User: The target is carbamoyl-phosphate synthase (glutamine-hydrolyzing).

Target sequence: MAALDLGIKTNTPRNFARRGIRCHVLPASTTFEQIAELNPHGVFLSNGPGDPATADHVVALTREVLGAGIPLFGICFGNQILGRALGLPTYKMVFGHRGINIPVVDHATGRVAVTAQNHGFALQGEAGQSFATPFGPAVVSHTCANDGVVEGVKLVDGRAFSVQYHPEAAAGPHDAEYLFDQFVELMAGEGR

Starting binder: DRRLEERIRELREKYRDFVRRRPTVRMYINHYRHPEGNWIAVVTLLNEEWQRPVKILKYLLPR

Here is the predicted structure of the unmutated complex.
């Protein structure tokens, strides 16, 4: 697995290591050719600081990864990058989401995760709306129950998915860690 | 703010007996600021067995 370091937290590689996944942590300046030479079973987009609207290189790289059919998982900043790669604009929130116990709805299941969040930018979008991308149809998969802000996006075929919240953090309940298992299954060719 | 903390404590007390009588239900409280500036407290009563909301309640807090 190739992980792009956009500001990666130590707990993220530990979560993958617990599941038997070897992470090749690569700088954000890495080219697609360098990633392709690793023959990765998947690409991970980490958390990171900053305005996602200024991250054109990483967005372009993400589009190349998606075009190659490589499984992709993103969190926090990585969710914003995936969303931009799929054609969604970003905006600056007036106050942001900063805290714990923030309820997020998974629209595929109706389940609610209680999450920890720290972000000031968000993806523009609405749940239940499938939209076309060069990589197949995509949806807003998760929204915040407080205010409807986008909390996750995915390709309908399941090859790429992301969440805005921190599934690896221990600030709330641990029920969001299943997303790491989902990505491991996708890389093994068993996730659908 | 101390006023926000006090009101959150009142909400926790309001639902304490509800949760105590229902062993599969957990209470989570958060707060956020509406873009217009008001504080909103959110009480999430979640069935932990199914990860389903029993209720999600929003309270506009006076300043």
């Amino acid at each position: 697995m190739a992980a792009l370091d956009l500001g990666i937290k130590t707990n993220t590689p530990r979560n993958f290591a617990r599941r038997g996944i070897r992470c090749h942590v690569l700088p954000a300046s890495t080219t697609f050719e360098q990633i392709a030479e690793l023959n990765p079973h998947g690409v991970f987009l980490s958390n990171g600081p900053g305005d996602p609207a200024t991250a054109d290189h990483v967005v372009a790289l993400t589009r190349e990864v998606l075009g190659a059919g490589i499984p992709l998982f993103g969190i926090c900043f990585g969710n914003q990058i995936l969303g931009r790669a799929l054609g969604l604009p970003t905006y600056k929130m007036v106050f942001g989401h900063r805290g714990i116990n923030i309820p997020v709805v998974d629209h595929a299941t109706g389940r609610v995760a209680v999450t920890a969040q720290n972000h000031g930018f968000a993806l523009q979008g609405e749940a239940g709306q499938s939209f076309a991308t060069p990589f197949g149809p995509a949806v807003v998969s998760h929204t915040c129950a407080n205010d409807g802000v986008v909390e996750g996006v995915k390709l309908v075929d399941g090859r790429a998915f992301s969440v805005q919240y921190h599934p690896e953090a221990a600030a709330g309940p641990h029920d969001a860690e299943y997303l790491f298992d989902q990505f491991v299954e996708l890389m093994a060719g068993e996730g659908r | 703010d101390r006023r926000l903390e006090e009101r959150i404590r009142e909400l926790r007390e309001k639902y304490r007996d509800f949760v105590r009588r229902r062993p599969t239900v957990r209470m989570y409280i958060n707060h956020y600021r509406h873009p217009e500036g008001n504080w909103i407290a959110v009480v999430t009563l979640l069935n932990e067995e199914w990860q389903r909301p029993v209720k999600i309640l929003k309270y506009l807090l006076p300043r």

All structures and outcomes here are a model's predictions, plausible but untested by experiment.

How does the binder fare with P35W/I56W?

Expert: The binder's loop residue P35 rests against target V94, while I56, in strand 3, grazes target P103, V112 and A145. This candidate ranks far worse than the starting design, which remains the template. No reliable binding pose emerges. Two bulky indoles may crowd the interface, though their effects cannot be separated.

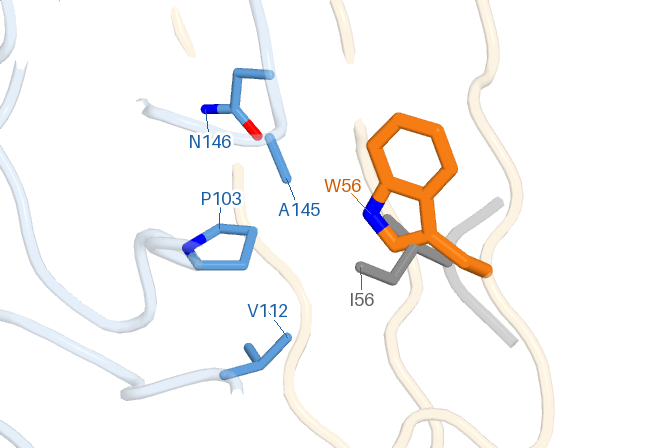
I56W is overlaid on the template's pose, with the old side chain gray, the new one orange, and target P103, V112, A145 and N146 blue. These views use one predicted model apiece and draw its polar contacts as dashes; the description keeps to bonds found in a majority of the models.

User: What about Y28R/R33I?

Expert: Both sit in binder strand 1, where Y28 lies against target N101, V114 and P173, and R33 against target F95. Predicted binding is much weaker, and the binder's placement becomes uncertain. Putting a charge in a partly nonpolar site could be costly, as could shortening the side chain beside F95.

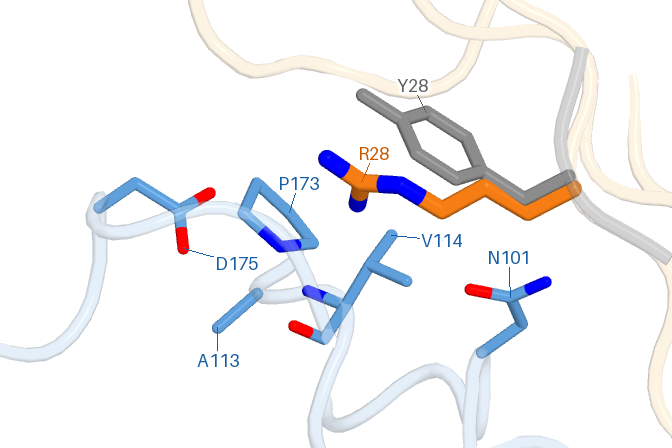
Y28R is shown on the template's pose near target N101, V114, P173 and D175.

User: And G37N/V42L?

Expert: In binder strand 2, G37 skims target F95, and V42 lightly contacts target P103 and N146. The candidate scores far below the template and has no dependable pose. Both edits add bulk, so space may be tight, or the fold may need glycine's flexibility.

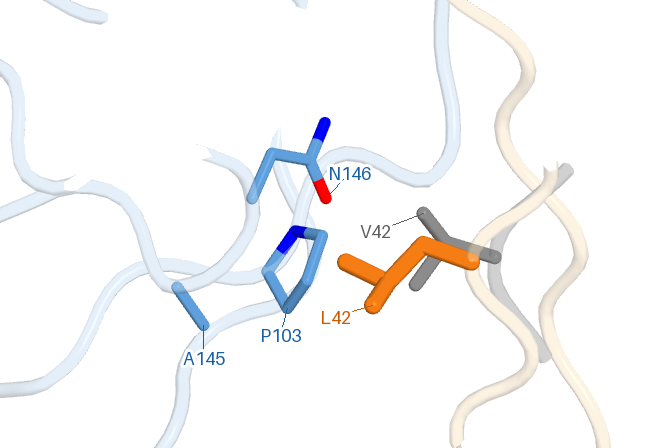
V42L is overlaid on the template's pose beside target P103, A145 and N146.

User: What does Y28H/L46A do?

Expert: It alters the binder tyrosine that meets target N101, V114 and P173, along with the strand 2 leucine against target V112. The result is a far poorer predicted binder with no settled placement. Both replacements are smaller, probably leaving nonpolar target surface uncovered.

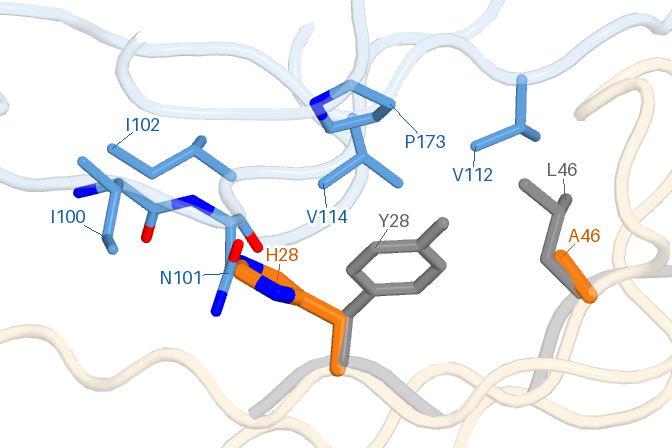
Y28H/L46A is shown on the template's pose with target N101, V112, V114 and P173.

User: How about G37S/L46N?

Expert: Binder G37 only brushes target F95, whereas L46 nestles against target V112. This pair ranks far worse, without a trustworthy pose. Polar asparagine is probably a poor partner for valine, although losing the glycine may also matter.

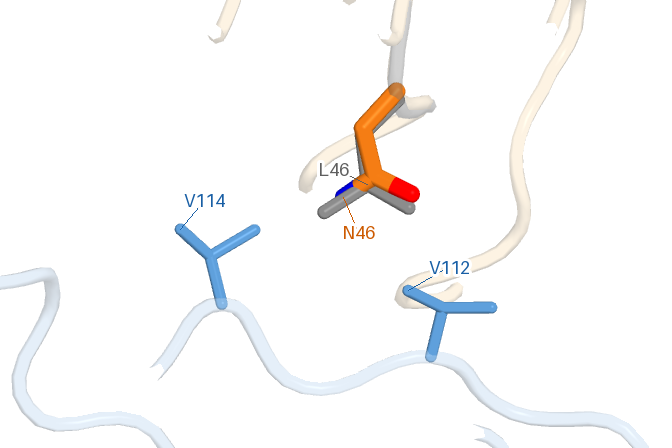
L46N is overlaid on the template's pose near target V112 and V114.

User: What happens with V42W/P53W?

Expert: Binder V42 just reaches target P103 and N146, and P53, in strand 3, sits against target V112. The candidate is predicted to bind much worse and cannot be placed reliably. Tryptophan may be too large for either site.

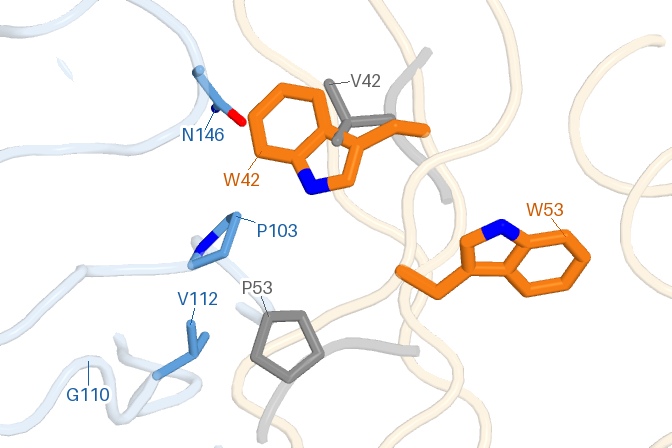
V42W/P53W is shown on the template's pose with target P103, G110, V112 and N146.

User: And R33A/V42Q?

Expert: The binder's R33 leans on target F95, while V42 grazes target P103 and N146. The pair scores far below the template, leaving the pose unresolved. Alanine may give up the contact with F95, and glutamine may be too long or polar for position 42.

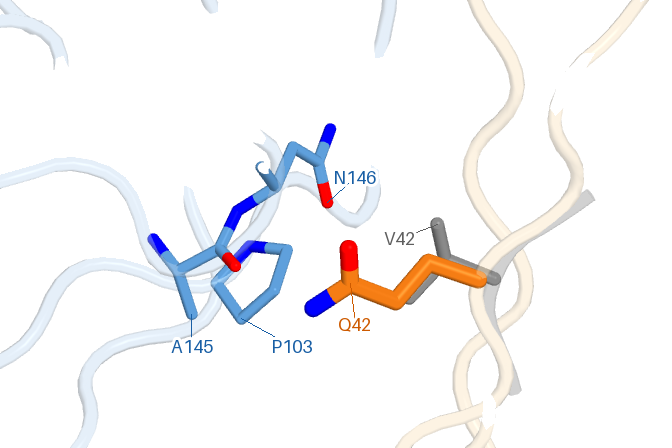
V42Q is overlaid on the template's pose beside target P103, A145 and N146.

User: What does T44A do alone?

Expert: T44, in binder strand 2, has only marginal contact with target P103. Predicted binding is far weaker, with no convincing pose. Threonine's branched side chain may support the strand or fill space beside P103 in a way alanine cannot.

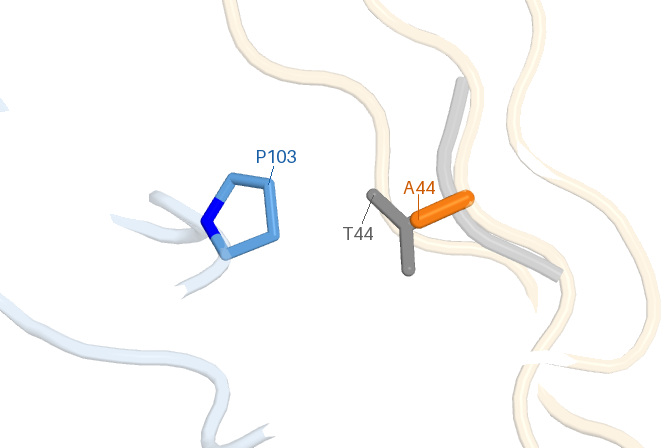
T44A is shown on the template's pose next to target P103.

User: How does R21E/H34D compare?

Expert: R21, in binder helix 1, makes no lasting target contact, and H34, in strand 1, brushes target F95. The candidate ranks worse, and its placement is uncertain. Both edits make the binder more negative, but the contacts do not explain the drop.

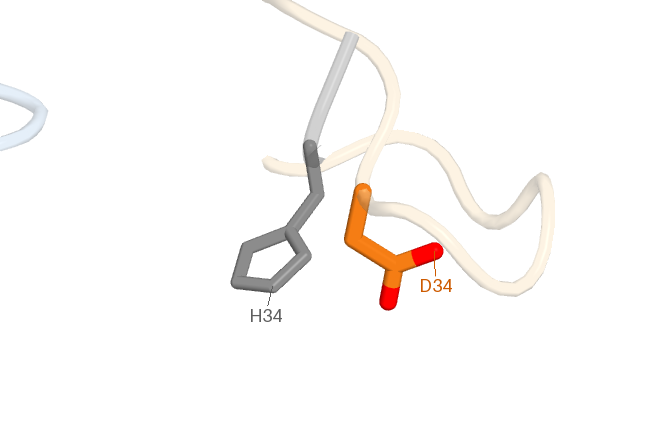
The binder's H34D edit is shown with no target residue close enough to draw.

User: What about R22N?

Expert: This binder loop residue has no persistent partner on the target. The candidate ranks about level with the template, which is kept. Asparagine finds no partner either, which probably explains the tolerance.

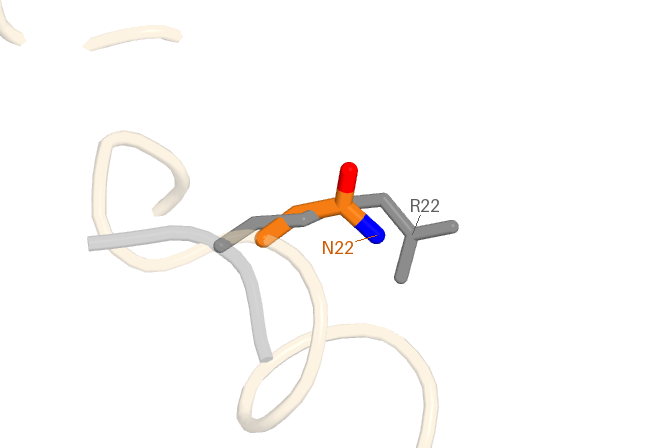
The binder's R22N edit is shown with no target residue in drawing range.

User: And T44V?

Expert: This replaces the binder threonine that skims target P103. The candidate ranks better and becomes the template. V44 now packs against the proline ring. Valine keeps threonine's branched shape but swaps its hydroxyl for a methyl, so, taken with T44A, the site seems to favor a branched, nonpolar side chain.

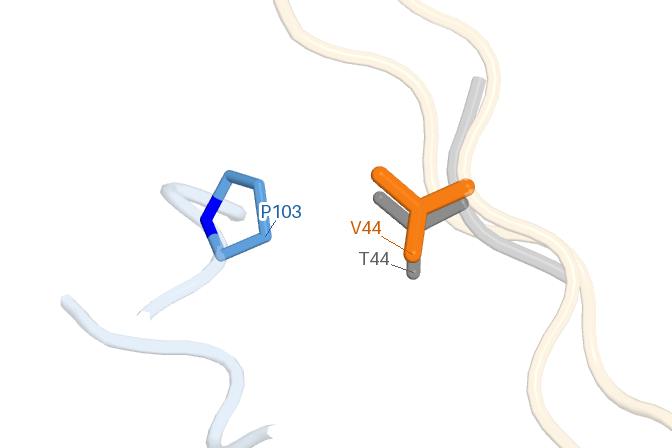
T44V is shown beside target P103.

User: What does Q51R do on this template?

Expert: Q51, in binder strand 3, lies against target R111 and shares a backbone-to-backbone hydrogen bond with target V112. Predicted binding is essentially unchanged, so the edit is not kept. R51 retains the hydrogen bond and forms a salt bridge with target D175, but its packing with R111 disappears, as does that of binder P35 with target V94. The gain and losses may cancel.

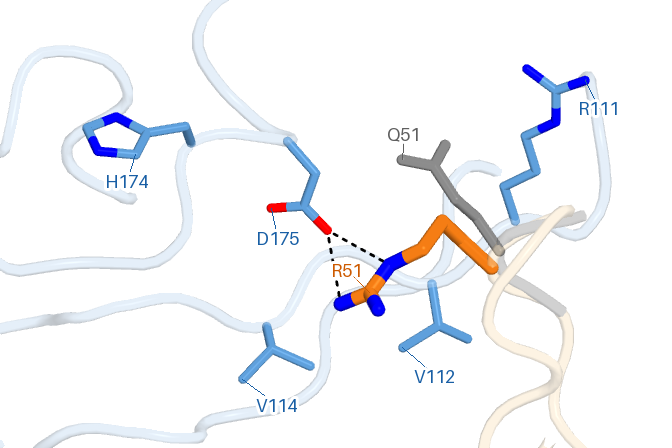
Q51R is shown with target R111, V112 and D175.

User: How about N30D?

Expert: N30, in binder strand 1, rests on target N101 and hydrogen-bonds to its backbone and to target N146. The candidate scores far below the template, with no reliable pose. Aspartate is nearly the same size, but its charged side chain cannot donate a hydrogen bond, which probably breaks this network.

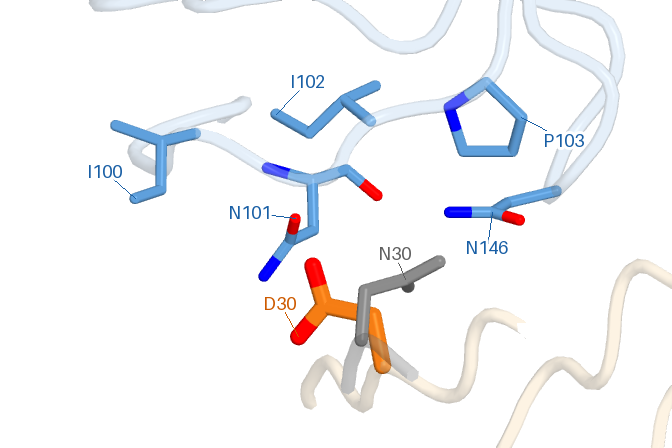
N30D is shown among target N101, I102, P103 and N146.

User: What happens with H34D/Q51R?

Expert: Binder H34 grazes target F95, while Q51 meets target R111 and the V112 backbone. This is a better predicted binder, and both edits enter the template. D34 still only grazes F95. R51 keeps the backbone bond and pairs with target D175, while binder P35 again loses its packing with target V94.

Since Q51R alone is neutral, H34D appears to make the difference, at least alongside R51, though its contacts do not show why. That casts suspicion on R21E in the earlier pair, albeit on a different template.

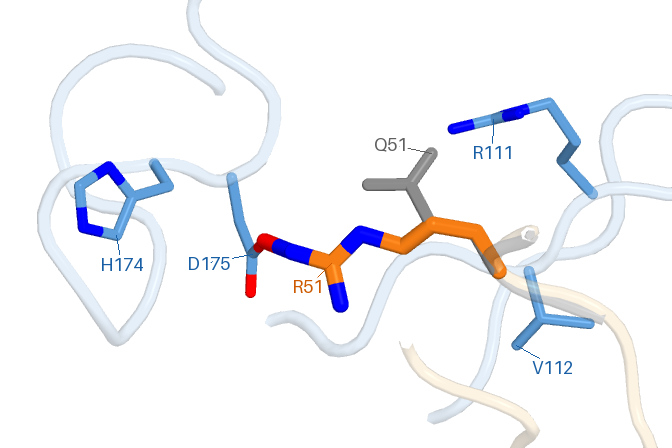
Q51R is shown near target R111, V112, H174 and D175.

User: And W50D/K58Q?

Expert: The binder's loop residue W50 makes a backbone hydrogen bond to target R111. K58, in strand 3, bonds to the backbones of target A145 and N146 and lies against N146. Predicted binding is stronger, and this becomes the template.

D50 preserves the backbone bond, while Q58 keeps only the bond to N146, so no added contact explains the gain. Aspartate may suit the positive charge of R111, but neither edit can be credited alone.

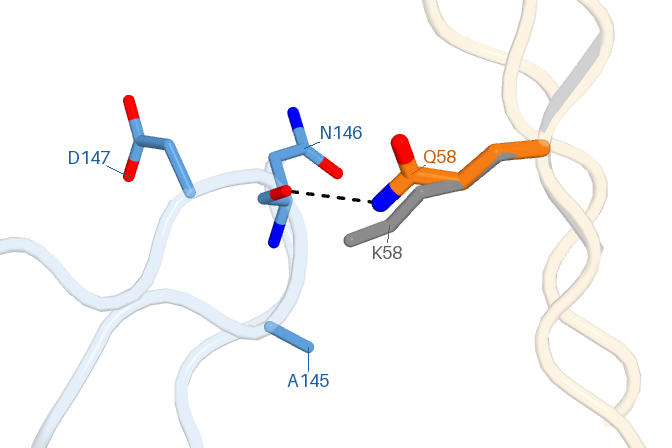
K58Q is shown beside target A145, N146 and D147.

User: What about D34L/Q58L?

Expert: Binder D34 lightly contacts target F95, and Q58 bonds to the target's N146 backbone. The candidate ranks far worse than the template. L34 still brushes F95, but L58 has no lasting target contact, and the binder shifts position. Leucine's inability to make a side-chain hydrogen bond at 58 is a likely cause, though losing D34 may contribute.

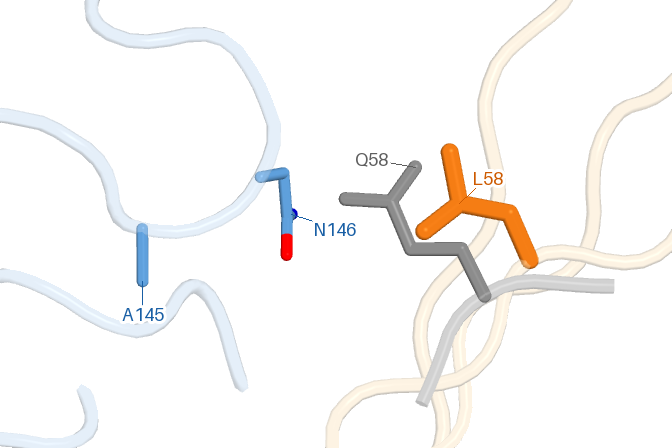
Q58L is shown with target A145 and N146.

User: How does R33W/G37E fare?

Expert: Binder R33 rests against target F95, which G37 just reaches. The pair is predicted to bind worse, so the template stands. W33 covers target V94 and F95, while E37 has no consistent partner. Binder Y32 also gains packing with target D147, and binder W39 with F95. These extra contacts do not explain the decline; replacing the glycine might strain the fold.

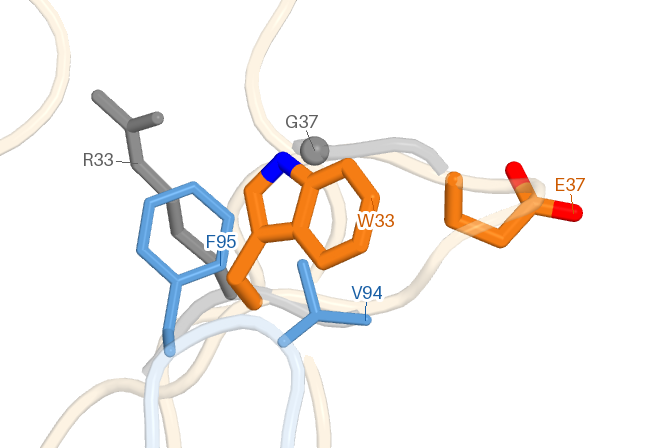
R33W/G37E is shown near target V94 and F95.

User: Which design ranks best overall?

Expert: The template carrying H34D/T44V/W50D/Q51R/K58Q ranks far above the start and has a confidently predicted interface.

Its sequence: DRRLEERIRELREKYRDFVRRRPTVRMYINHYRDPEGNWIAVVVLLNEEDRRPVKILQYLLPR

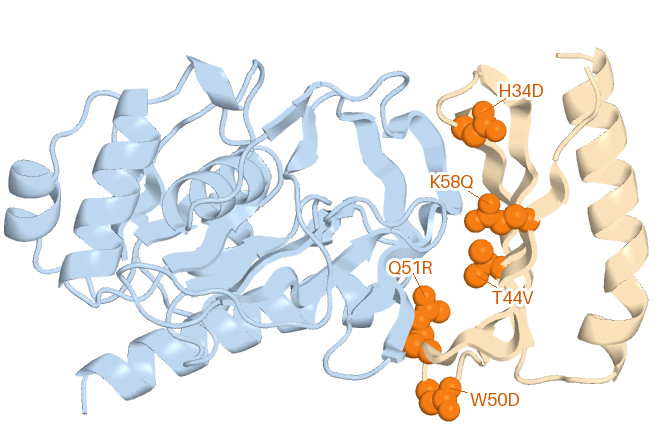
The whole complex is shown with the target pale blue, the binder pale orange, and side chains that differ from the start as orange spheres.

User: What does this target want from a binder?

Expert: The predictions favor strands held by hydrogen bonds and close nonpolar packing. The backbones of binder I29, D50 and R51 bond to target N101, R111 and V112, respectively, and binder R52 bonds to the target's T109 backbone. Around target N101 and N146, side chains able to donate hydrogen bonds appear preferred: binder N30 most clearly, with Y32 and Q58.

For packing, the favored binder has aromatic Y28 against target N101 and V114, branched V44 against P103, nonpolar L46 and P53 against V112, and long R33 against F95. It also carries acidic D34 and D50, each favored only within a pair of edits, and R51, whose salt bridge to target D175 brings no predicted gain by itself.

The predictions argue most directly against aspartate at binder position 30 and alanine at 44. Paired edits suggest, less certainly, avoiding replacement of Y28, R33 or G37, larger residues at 42, small or polar ones at 46, tryptophan at 35, 53 or 56, and leucine at 58.